# Side-chain changes in a nanobody against a pyrophosphokinase

The target was 2-amino-4-hydroxy-6-hydroxymethyldihydropteridine pyrophosphokinase from Prevotellaceae.

Target sequence: MAENKKLILSLGSNYNHEKNITEAISLLKKMFGKDDIVFSRQLWTNPIDIKSDKFLNCILFTHTSCGLDEVEKNMKELERICGRTKEEKKENIIKIDIDILQYGDLKLHDKDWARGYVKELMKECPF

Starting nanobody (VHH), numbered sequentially along the chain: EVQLVESGGGVVQPGGSLRLSCAASGFTFSTYVQMWYRQAAGIERELIASIFQSGSTYYVDSVKGRFTISRDNSENTMYLQMNSLRAEDTGLYYCAKRETIWDEGGINIVSIWYWGQGTLVTVSS

Backbone model:
């Protein structure tokens, strides 16, 4: 039974950063249960491929018995609840962006793993 | 004030057993992920075992099946039962607490790490 998969999420925001990351963390705690969730410190990065304010980033470490497709669906819904809209996309406003960096032994978003902020925040991984 | 105190280290022959303890004070240990690290000479500290608030556990591959992390929340204490010890298990063993706090400007969340002094485990013939 391989139900209890490692899950590593990247959270990023370039608008009302602390409010939007805090709200996302609150929703994630409800979704995964606060007993199985660990968050990294926050780090700033410059935007890539868009003209916007700097991003504030955080990495979440947890476990899930959900399949990858279900996790992807849940992260998209969380982004919607936090107010990610088409109008704000056009203006390069990202209230919250949630990417799955790792599910079980599967690493995703290979380019992100090479970035300095991911390497720094992964030092706080509890697994 | 936050304190972590490891104990139970010693000299043991290969194949032997030791039980380490980490007594915490100044905070409620069970509201944090409880973690054991070890450090061999000339090497960076390595996370070897964790127990989450839910009771879920993690072990690095080199200790799986031989080490067991546990806790007694009423005593604010974490344990590491180490069986079938090998020479490569020699090192300083630390317990750790990590918390996140707002910085003084209230702008960023930063991490604060608390470490014990370590307890030495020597596995030698």
């Amino acid at each position: 039974m391989a139900e209890n998969k490692k899950l590593i999420l990247s959270l990023g925001s370039n608008y009302n950063h602390e409010k939007n990351i805090t709200e996302a963390i609150s929703l994630l705690k409800k979704m995964f249960g606060k007993d199985d969730i660990v968050f990294s410190r926050q780090l700033w990065t410059n935007p890539i491929d868009i003209k916007s304010d700097k991003f504030l980033n955080c990495i979440l470490f947890t476990h899930t018995s959900c399949g990858l497709d279900e996790v992807e669906k849940n992260m998209k819904e969380l982004e919607r609840i936090c107010g990610r809209t088409k109008e704000e996309k056009k203006e390069n406003i990202i209230k919250i962006d949630i990417d799955i960096l790792q599910y079980g032994d599967l690493k995703l978003h290979d380019k992100d793993w090479a970035r300095g902020y991911v390497k720094e925040l992964m030092k706080e991984c509890p697994f | 004030e936050v304190q972590l105190v490891e104990s139970g280290g010693g000299v043991v022959q290969p194949g032997g057993s030791l039980r380490l303890s980490c007594a915490a004070s100044g905070f409620t240990f069970s509201t944090y992920v409880q973690m054991w690290y070890r450090q061999a000479a000339g090497i960076e500290r390595e996370l070897i075992a964790s127990i989450f608030q839910s009771g879920s556990t993690y072990y690095v591959d080199s200790v799986k099946g031989r080490f067991t992390i546990s806790r007694d929340n009423s005593e604010n204490t974490m344990y590491l039962q180490m069986n079938s010890l090998r020479a490569e298990d020699t090192g300083l063993y630390y317990c750790a607490k990590r918390e996140t706090i707002w910085d003084e400007g209230g702008i960023n969340i930063v991490s604060i790490w608390y470490w014990g002094q370590g307890t030495l485990v020597t596995v030698s013939s």

All structures and binding outcomes here were predicted by computation, and none was measured in an experiment.

## 1. Q53R

Introduced into the starting binder, which served as the first reference, Q53R was a predicted setback for binding. In CDR2, Gln53 rested against target Asp35, and arginine added a salt bridge to it. Binder Arg98 and Thr100 gained hydrogen bonds to the target backbone, but binder Ser54 lost its hydrogen bond to target Asp36. That loss may have outweighed the gains, and the reference stayed unchanged.

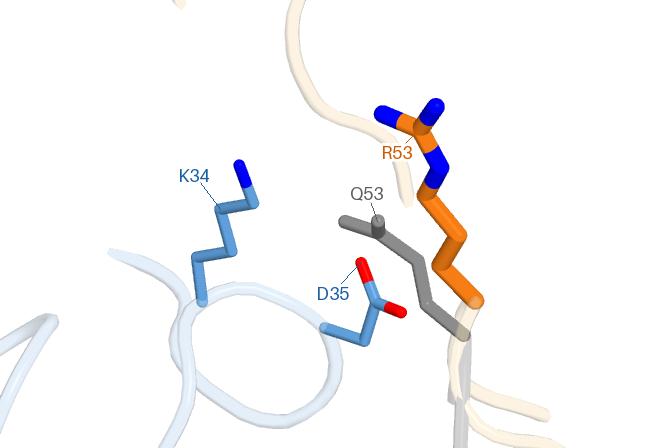
Q53R beside target Lys34 and Asp35, with the old side chain gray, the new one orange and target residues blue. Here and below, any dashes link polar atoms that lie close in one sampled model; the text counts only contacts that most of the models share.

## 2. N108D

N108D was evaluated for its effect on binding, and the prediction was strongly unfavorable. In CDR3, Asn108 had hydrogen-bonded to target Trp44, whereas the aspartate candidate could not be placed reliably on the target. Aspartate is similar in size, so its negative charge or the loss of the amide donor was the likelier cause.

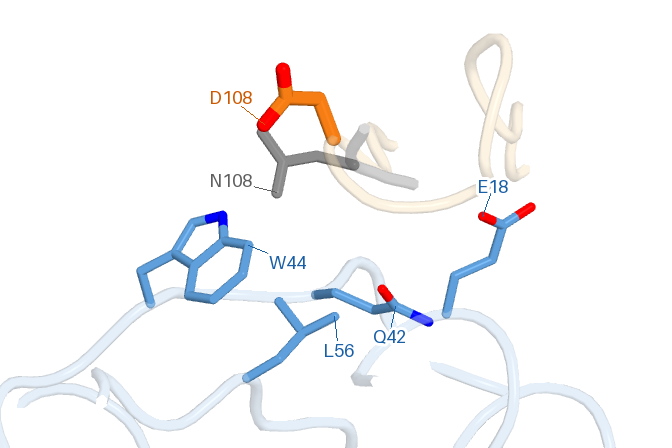
N108D with target Glu18, Gln42, Trp44 and Leu56.

## 3. S111W

With S111W applied, binding was expected to fall sharply. Ser111 in CDR3 lay against target Arg41 and hydrogen-bonded to target Glu124. Tryptophan yielded no dependable model of the complex, plausibly because a bulky ring replaced a small hydroxyl in a close polar contact.

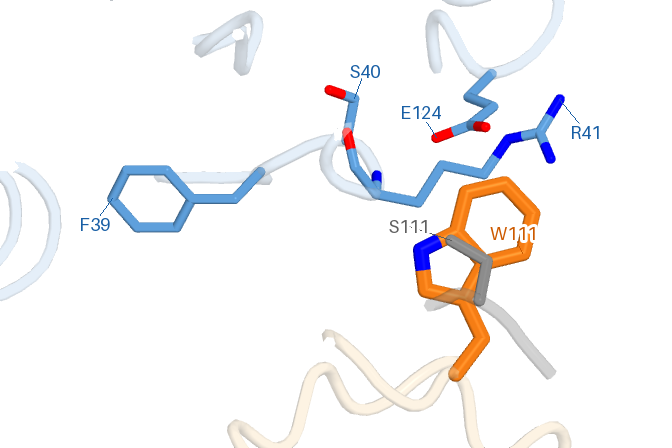
S111W with target Phe39, Ser40, Arg41 and Glu124.

## 4. S50N and Q53E

The candidate carrying S50N and Q53E was predicted to bind far worse. In CDR2, Ser50 had hydrogen-bonded to the backbone of target Pro126, and Gln53 had touched target Asp35. No reliable binding arrangement remained. Asparagine may have crowded the backbone, or glutamate may have repelled the aspartate, but their effects could not be separated.

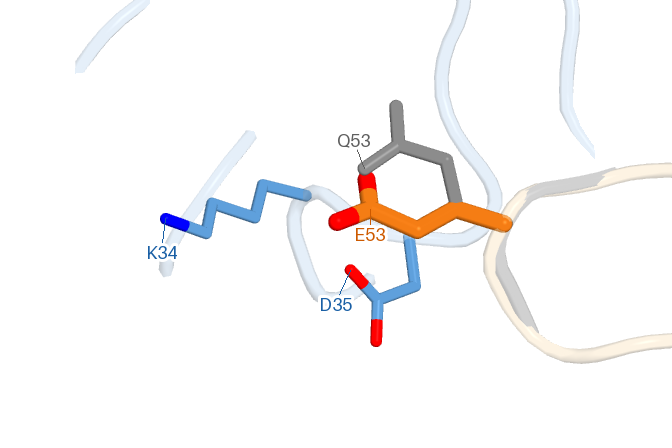
Q53E near target Lys34 and Asp35, with the candidate laid onto the reference pose.

## 5. Y58N

The Y58N mutant was predicted to bind more avidly than the reference, and it took that role. Tyr58 in CDR2 had leaned on target Lys6 and Phe127. Asparagine gave up the lysine, kept the phenylalanine, and both touched and hydrogen-bonded to target His63.

Nearby, target Asp36 gained a contact with binder Ser54 and a hydrogen bond with binder Ser56. The smaller polar side chain may have let the loop settle closer.

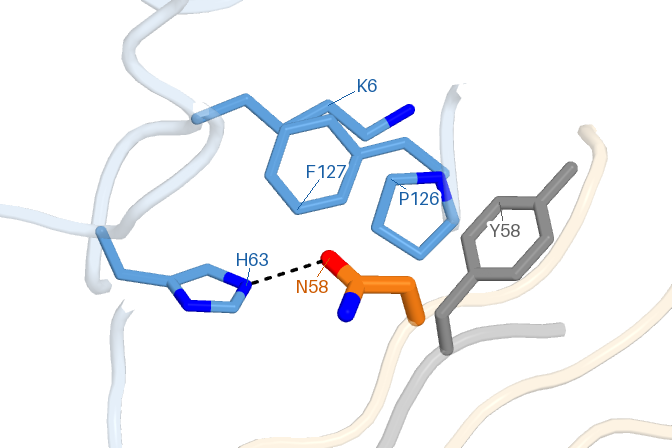
Y58N with target Lys6, His63, Pro126 and Phe127.

## 6. S50V

Introduced into the new reference, S50V was a large setback for predicted binding. Valine has no hydroxyl to reproduce the hydrogen bond from binder Ser50 to the backbone of target Pro126, and the candidate had no trustworthy placement. The position appeared to need the hydroxyl, the small size, or both.

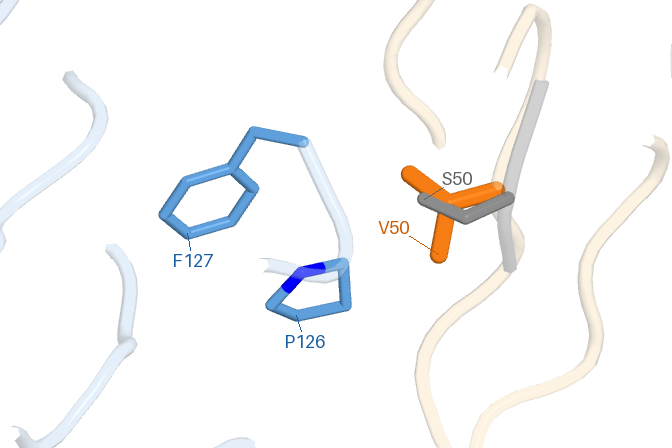
S50V near target Pro126 and Phe127, with the candidate overlaid on the reference pose.

## 7. Q53R

When Q53R was applied to the binder carrying Asn58, predicted binding went up, and the mutation was kept. Like glutamine, binder Arg53 touched target Asp35 and shared a backbone hydrogen bond with it, while its positive charge added a salt bridge.

Unlike in candidate 1, no contact was lost elsewhere. The backgrounds differed only by Y58N, which may have let CDR2 form the salt bridge without loosening its hold on target Asp36.

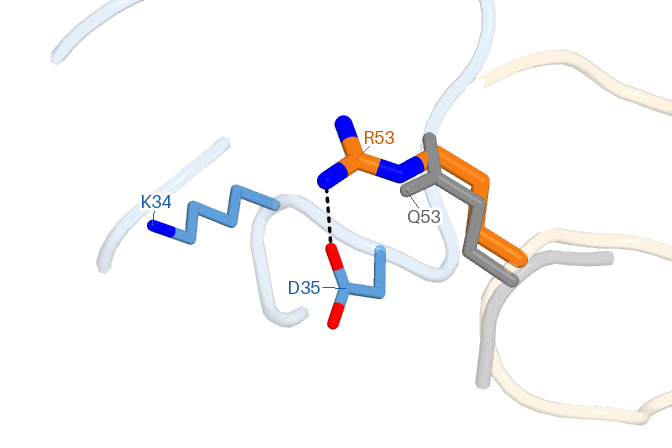
Q53R with target Lys34 and Asp35.

## 8. F52K and R53N

F52K and R53N were evaluated together, and the computed effect was strongly unfavorable. Binder Phe52 had nestled among target Asp36, Val38, His63, Pro126 and Phe127, next to the salt bridge made by binder Arg53. The candidate gave no credible complex. A charge in that largely nonpolar patch and the removal of the salt bridge could each have contributed.

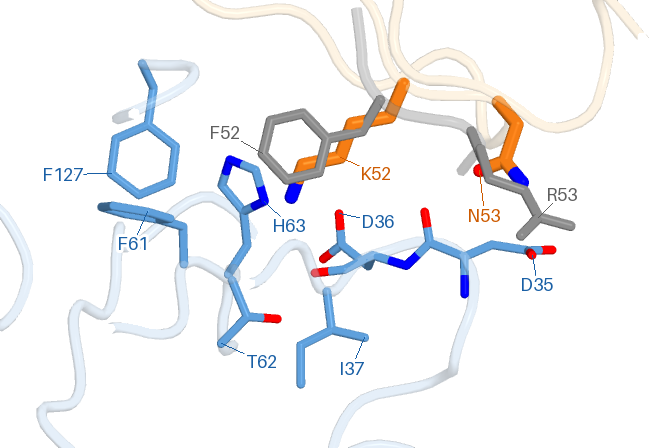
F52K and R53N laid onto the reference pose, near target residues including Asp35, Asp36, His63 and Phe127.

## 9. F52Y

The F52Y candidate was predicted to bind far worse. Tyrosine preserved the ring that binder Phe52 set against target Val38, Pro126 and their neighbors, yet no reliable placement emerged. The pocket probably lacked room or a hydrogen-bond partner for the added hydroxyl. Even a conservative mutation can be costly in a closely surrounded position.

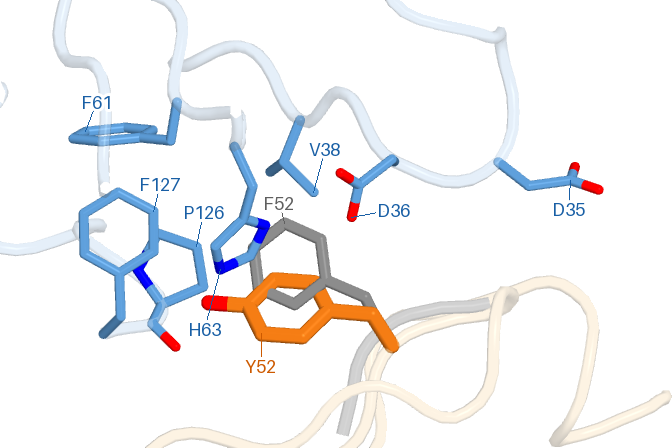
F52Y laid onto the reference pose, near target residues including Asp36, Val38, His63, Pro126 and Phe127.

## 10. S50L

The S50L mutant was expected to bind much less avidly than the reference. Leucine removed the hydroxyl that linked binder Ser50 to the backbone of target Pro126, and the binding arrangement became uncertain. Valine and, in a double mutant, asparagine had fared similarly, suggesting little tolerance for anything larger than serine.

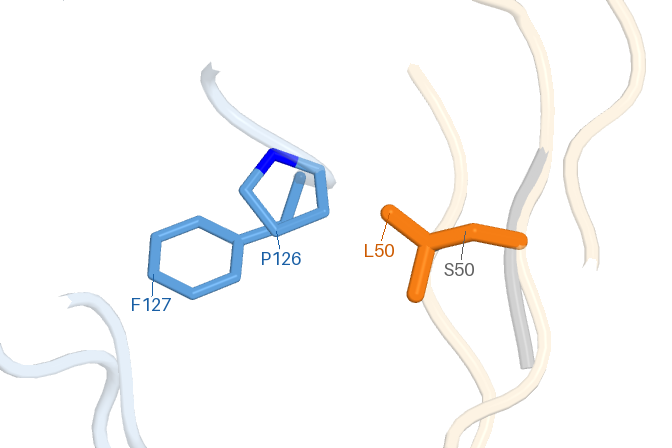
S50L near target Pro126 and Phe127, with the candidate superimposed on the reference pose.

## 11. V110D

Introduced into CDR3, V110D was a predicted improvement and was carried forward. Both valine and aspartate only grazed target Arg41, with no salt bridge. Elsewhere, binder Ile107 gained contacts with target Glu18, Gln42 and Leu56. Binder Arg98 lost its packing against target Glu124, binder Trp102 left target Glu18, and binder Ile109 lost a backbone hydrogen bond with target Gln42.

A shifted loop or a loose attraction to the arginine might have helped, but the contacts did not settle the cause.

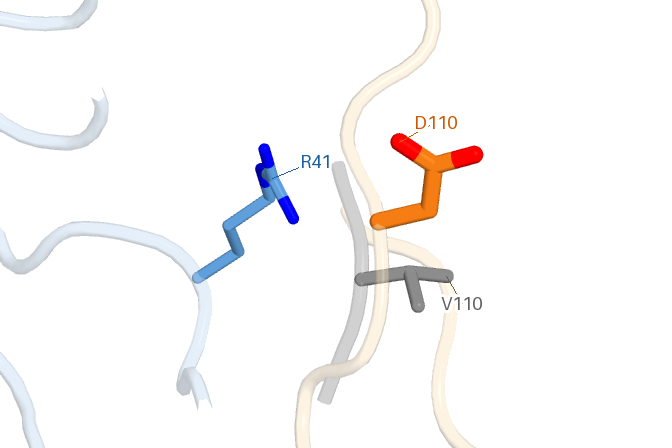
V110D beside target Arg41.

## 12. I109T

I109T was evaluated next, and the prediction was neutral, so the reference stood. Binder Ile109 only brushed target Arg41 and Gln42, whereas Thr109 hydrogen-bonded to that arginine through its backbone. Binder Asn108 gained a backbone hydrogen bond to target Gln42 but lost contact with target Arg41, and binder Arg98 again lay against target Glu124. These exchanges apparently balanced out.

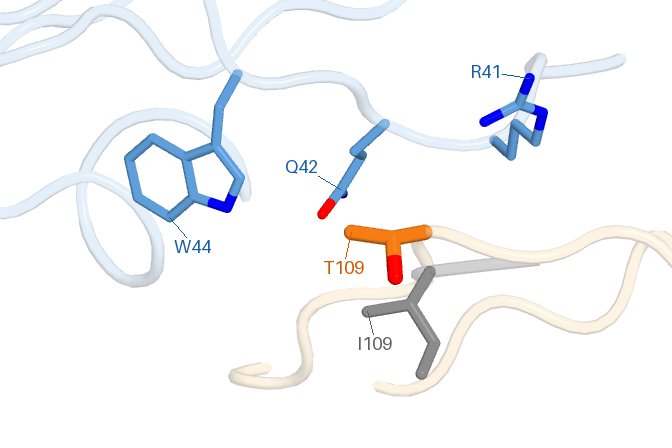
I109T with target Arg41, Gln42 and Trp44.

## 13. N58W

With N58W applied, predicted binding dropped steeply. Tryptophan still reached target Phe127 but lacked the hydrogen bond from binder Asn58 to target His63, and binder Ser54 lost its packing against target Asp36. A larger aromatic surface seemed a poor substitute for a compact, well-placed amide.

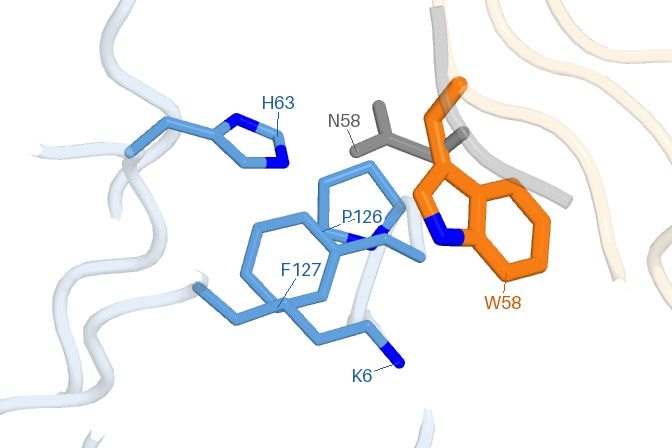
N58W with target Lys6, His63, Pro126 and Phe127.

## 14. N58Y

The N58Y candidate, which restored the starting residue, was modelled as binding far worse. Tyrosine regained contact with target Lys6 and kept target Phe127, but the hydrogen bond to target His63 disappeared. No other contacts changed, which supported the inference from candidates 5 and 13 that this bond mattered more than aromatic bulk.

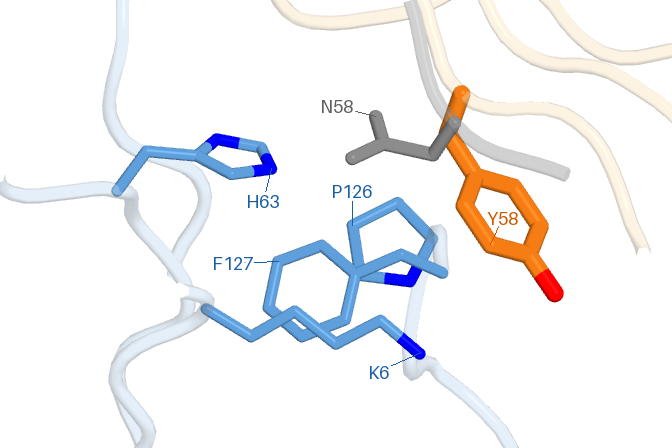
N58Y with target Lys6, His63, Pro126 and Phe127.

## 15. N108R and S111G

The mutant combining N108R and S111G was expected to bind much less avidly than the reference. By this stage, binder Asn108 lay against target Arg41 and Gln42 and shared a backbone hydrogen bond with the latter, while binder Ser111 hydrogen-bonded to target Glu124. Neither replacement held a lasting contact.

Binder Ile107 also lost its contacts, although binder Val33 and Trp102 reached target Pro126 and Lys29, respectively. CDR3 seemed to have been displaced, but neither mutation could be blamed alone.

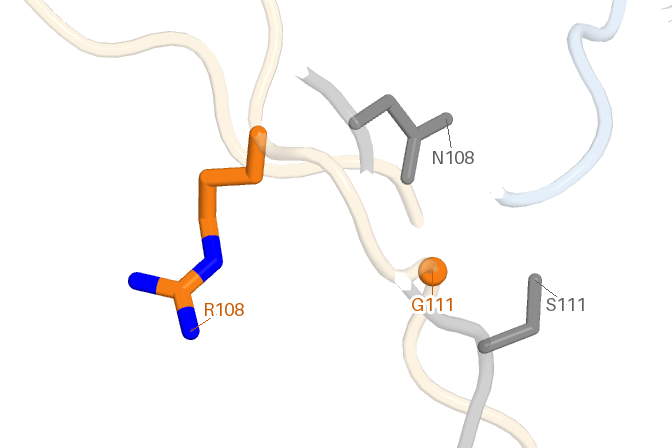
N108R and S111G, with the reference binder laid onto the new pose and no target residue close enough to draw.

## 16. T100Q and I109T

Introduced together, T100Q and I109T were a predicted improvement, and both entered the reference. In CDR3, Thr100 had made no persistent contact, whereas the longer glutamine lay against target Phe39 and hydrogen-bonded to its backbone. Binder Thr109, like isoleucine, only skimmed target Arg41 and Gln42.

New hydrogen bonds also joined binder Arg53 to the backbone of target Lys34, and the backbone of binder Asn108 to target Gln42. Binder Arg98 regained its packing against target Glu124. Since I109T alone had been neutral, T100Q probably supplied the gain, although the two may have cooperated.

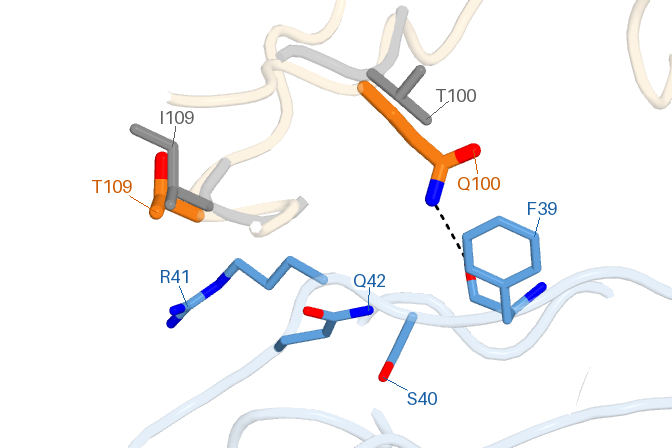
T100Q and I109T with target Phe39, Ser40, Arg41 and Gln42.

## 17. D110E

D110E was evaluated for its effect on binding, and the computed result was neutral, so aspartate stayed. Both acids made only glancing contact with target Arg41, suggesting that extra length offered little. Binder Arg53 lost its hydrogen bond to the backbone of target Lys34 without evident cost.

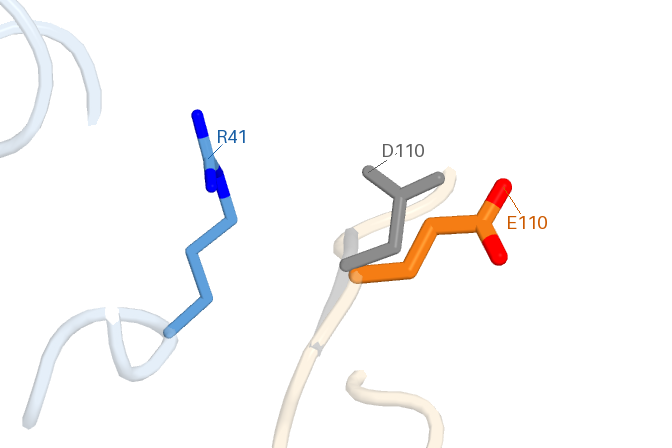
D110E beside target Arg41.

## 18. G106Y

With G106Y applied, binding was predicted to fall greatly. Gly106 in CDR3 had lightly touched target Glu18, while tyrosine found no stable partner. Binder Ile107 lost target Leu56, and binder Asn108 lost its packing against target Arg41 and Gln42. Glycine's small size or backbone freedom may have allowed the loop shape that positioned these neighbors.

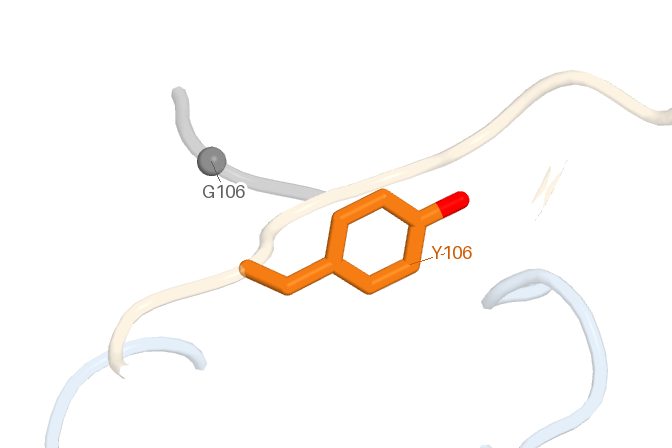
G106Y, with the reference binder laid onto the new pose and no target residue near enough to show.

## The best design and what the target favored

Candidate 16 was the best overall, carrying Q53R, Y58N, T100Q, I109T and V110D. It was predicted to bind far better than the start, and its interface was modelled with confidence.

Final sequence: EVQLVESGGGVVQPGGSLRLSCAASGFTFSTYVQMWYRQAAGIERELIASIFRSGSTNYVDSVKGRFTISRDNSENTMYLQMNSLRAEDTGLYYCAKREQIWDEGGINTDSIWYWGQGTLVTVSS

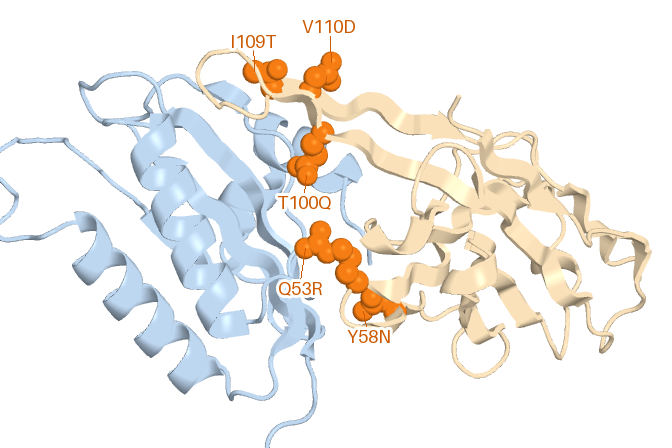
The whole final complex, with the target pale blue, the binder pale orange and side chains that differ from the start as orange spheres.

In CDR2, the predictions favored a close fit: a small hydroxyl at binder position 50 for the backbone of target Pro126, phenylalanine at 52 for the patch around target Val38, Pro126 and Phe127, and a compact amide at 58 for target His63. Arginine at binder position 53 paired with target Asp35 but helped only with binder Asn58 present. Binder Ser54 and Ser56 hydrogen-bonded to target Asp36, and binder Val33 and Leu47 added nonpolar contacts, though none of these was varied.

In CDR3, the favored design used Gln100 to reach target Phe39, Ile107 and Asn108 to engage target Gln42 and its surroundings, and Arg98, Ser111 and Trp113 to hold target Glu124. Binder position 109 accepted isoleucine or threonine, and 110 accepted either acid.

The predictions argued against larger residues at binder position 50, tyrosine at 52, aspartate at 108, and bulky aromatics at 58, 106 or 111. Lysine at 52, glutamate or asparagine at 53, arginine at 108 and glycine at 111 appeared only in strongly disfavored pairs, so their individual costs remained unknown.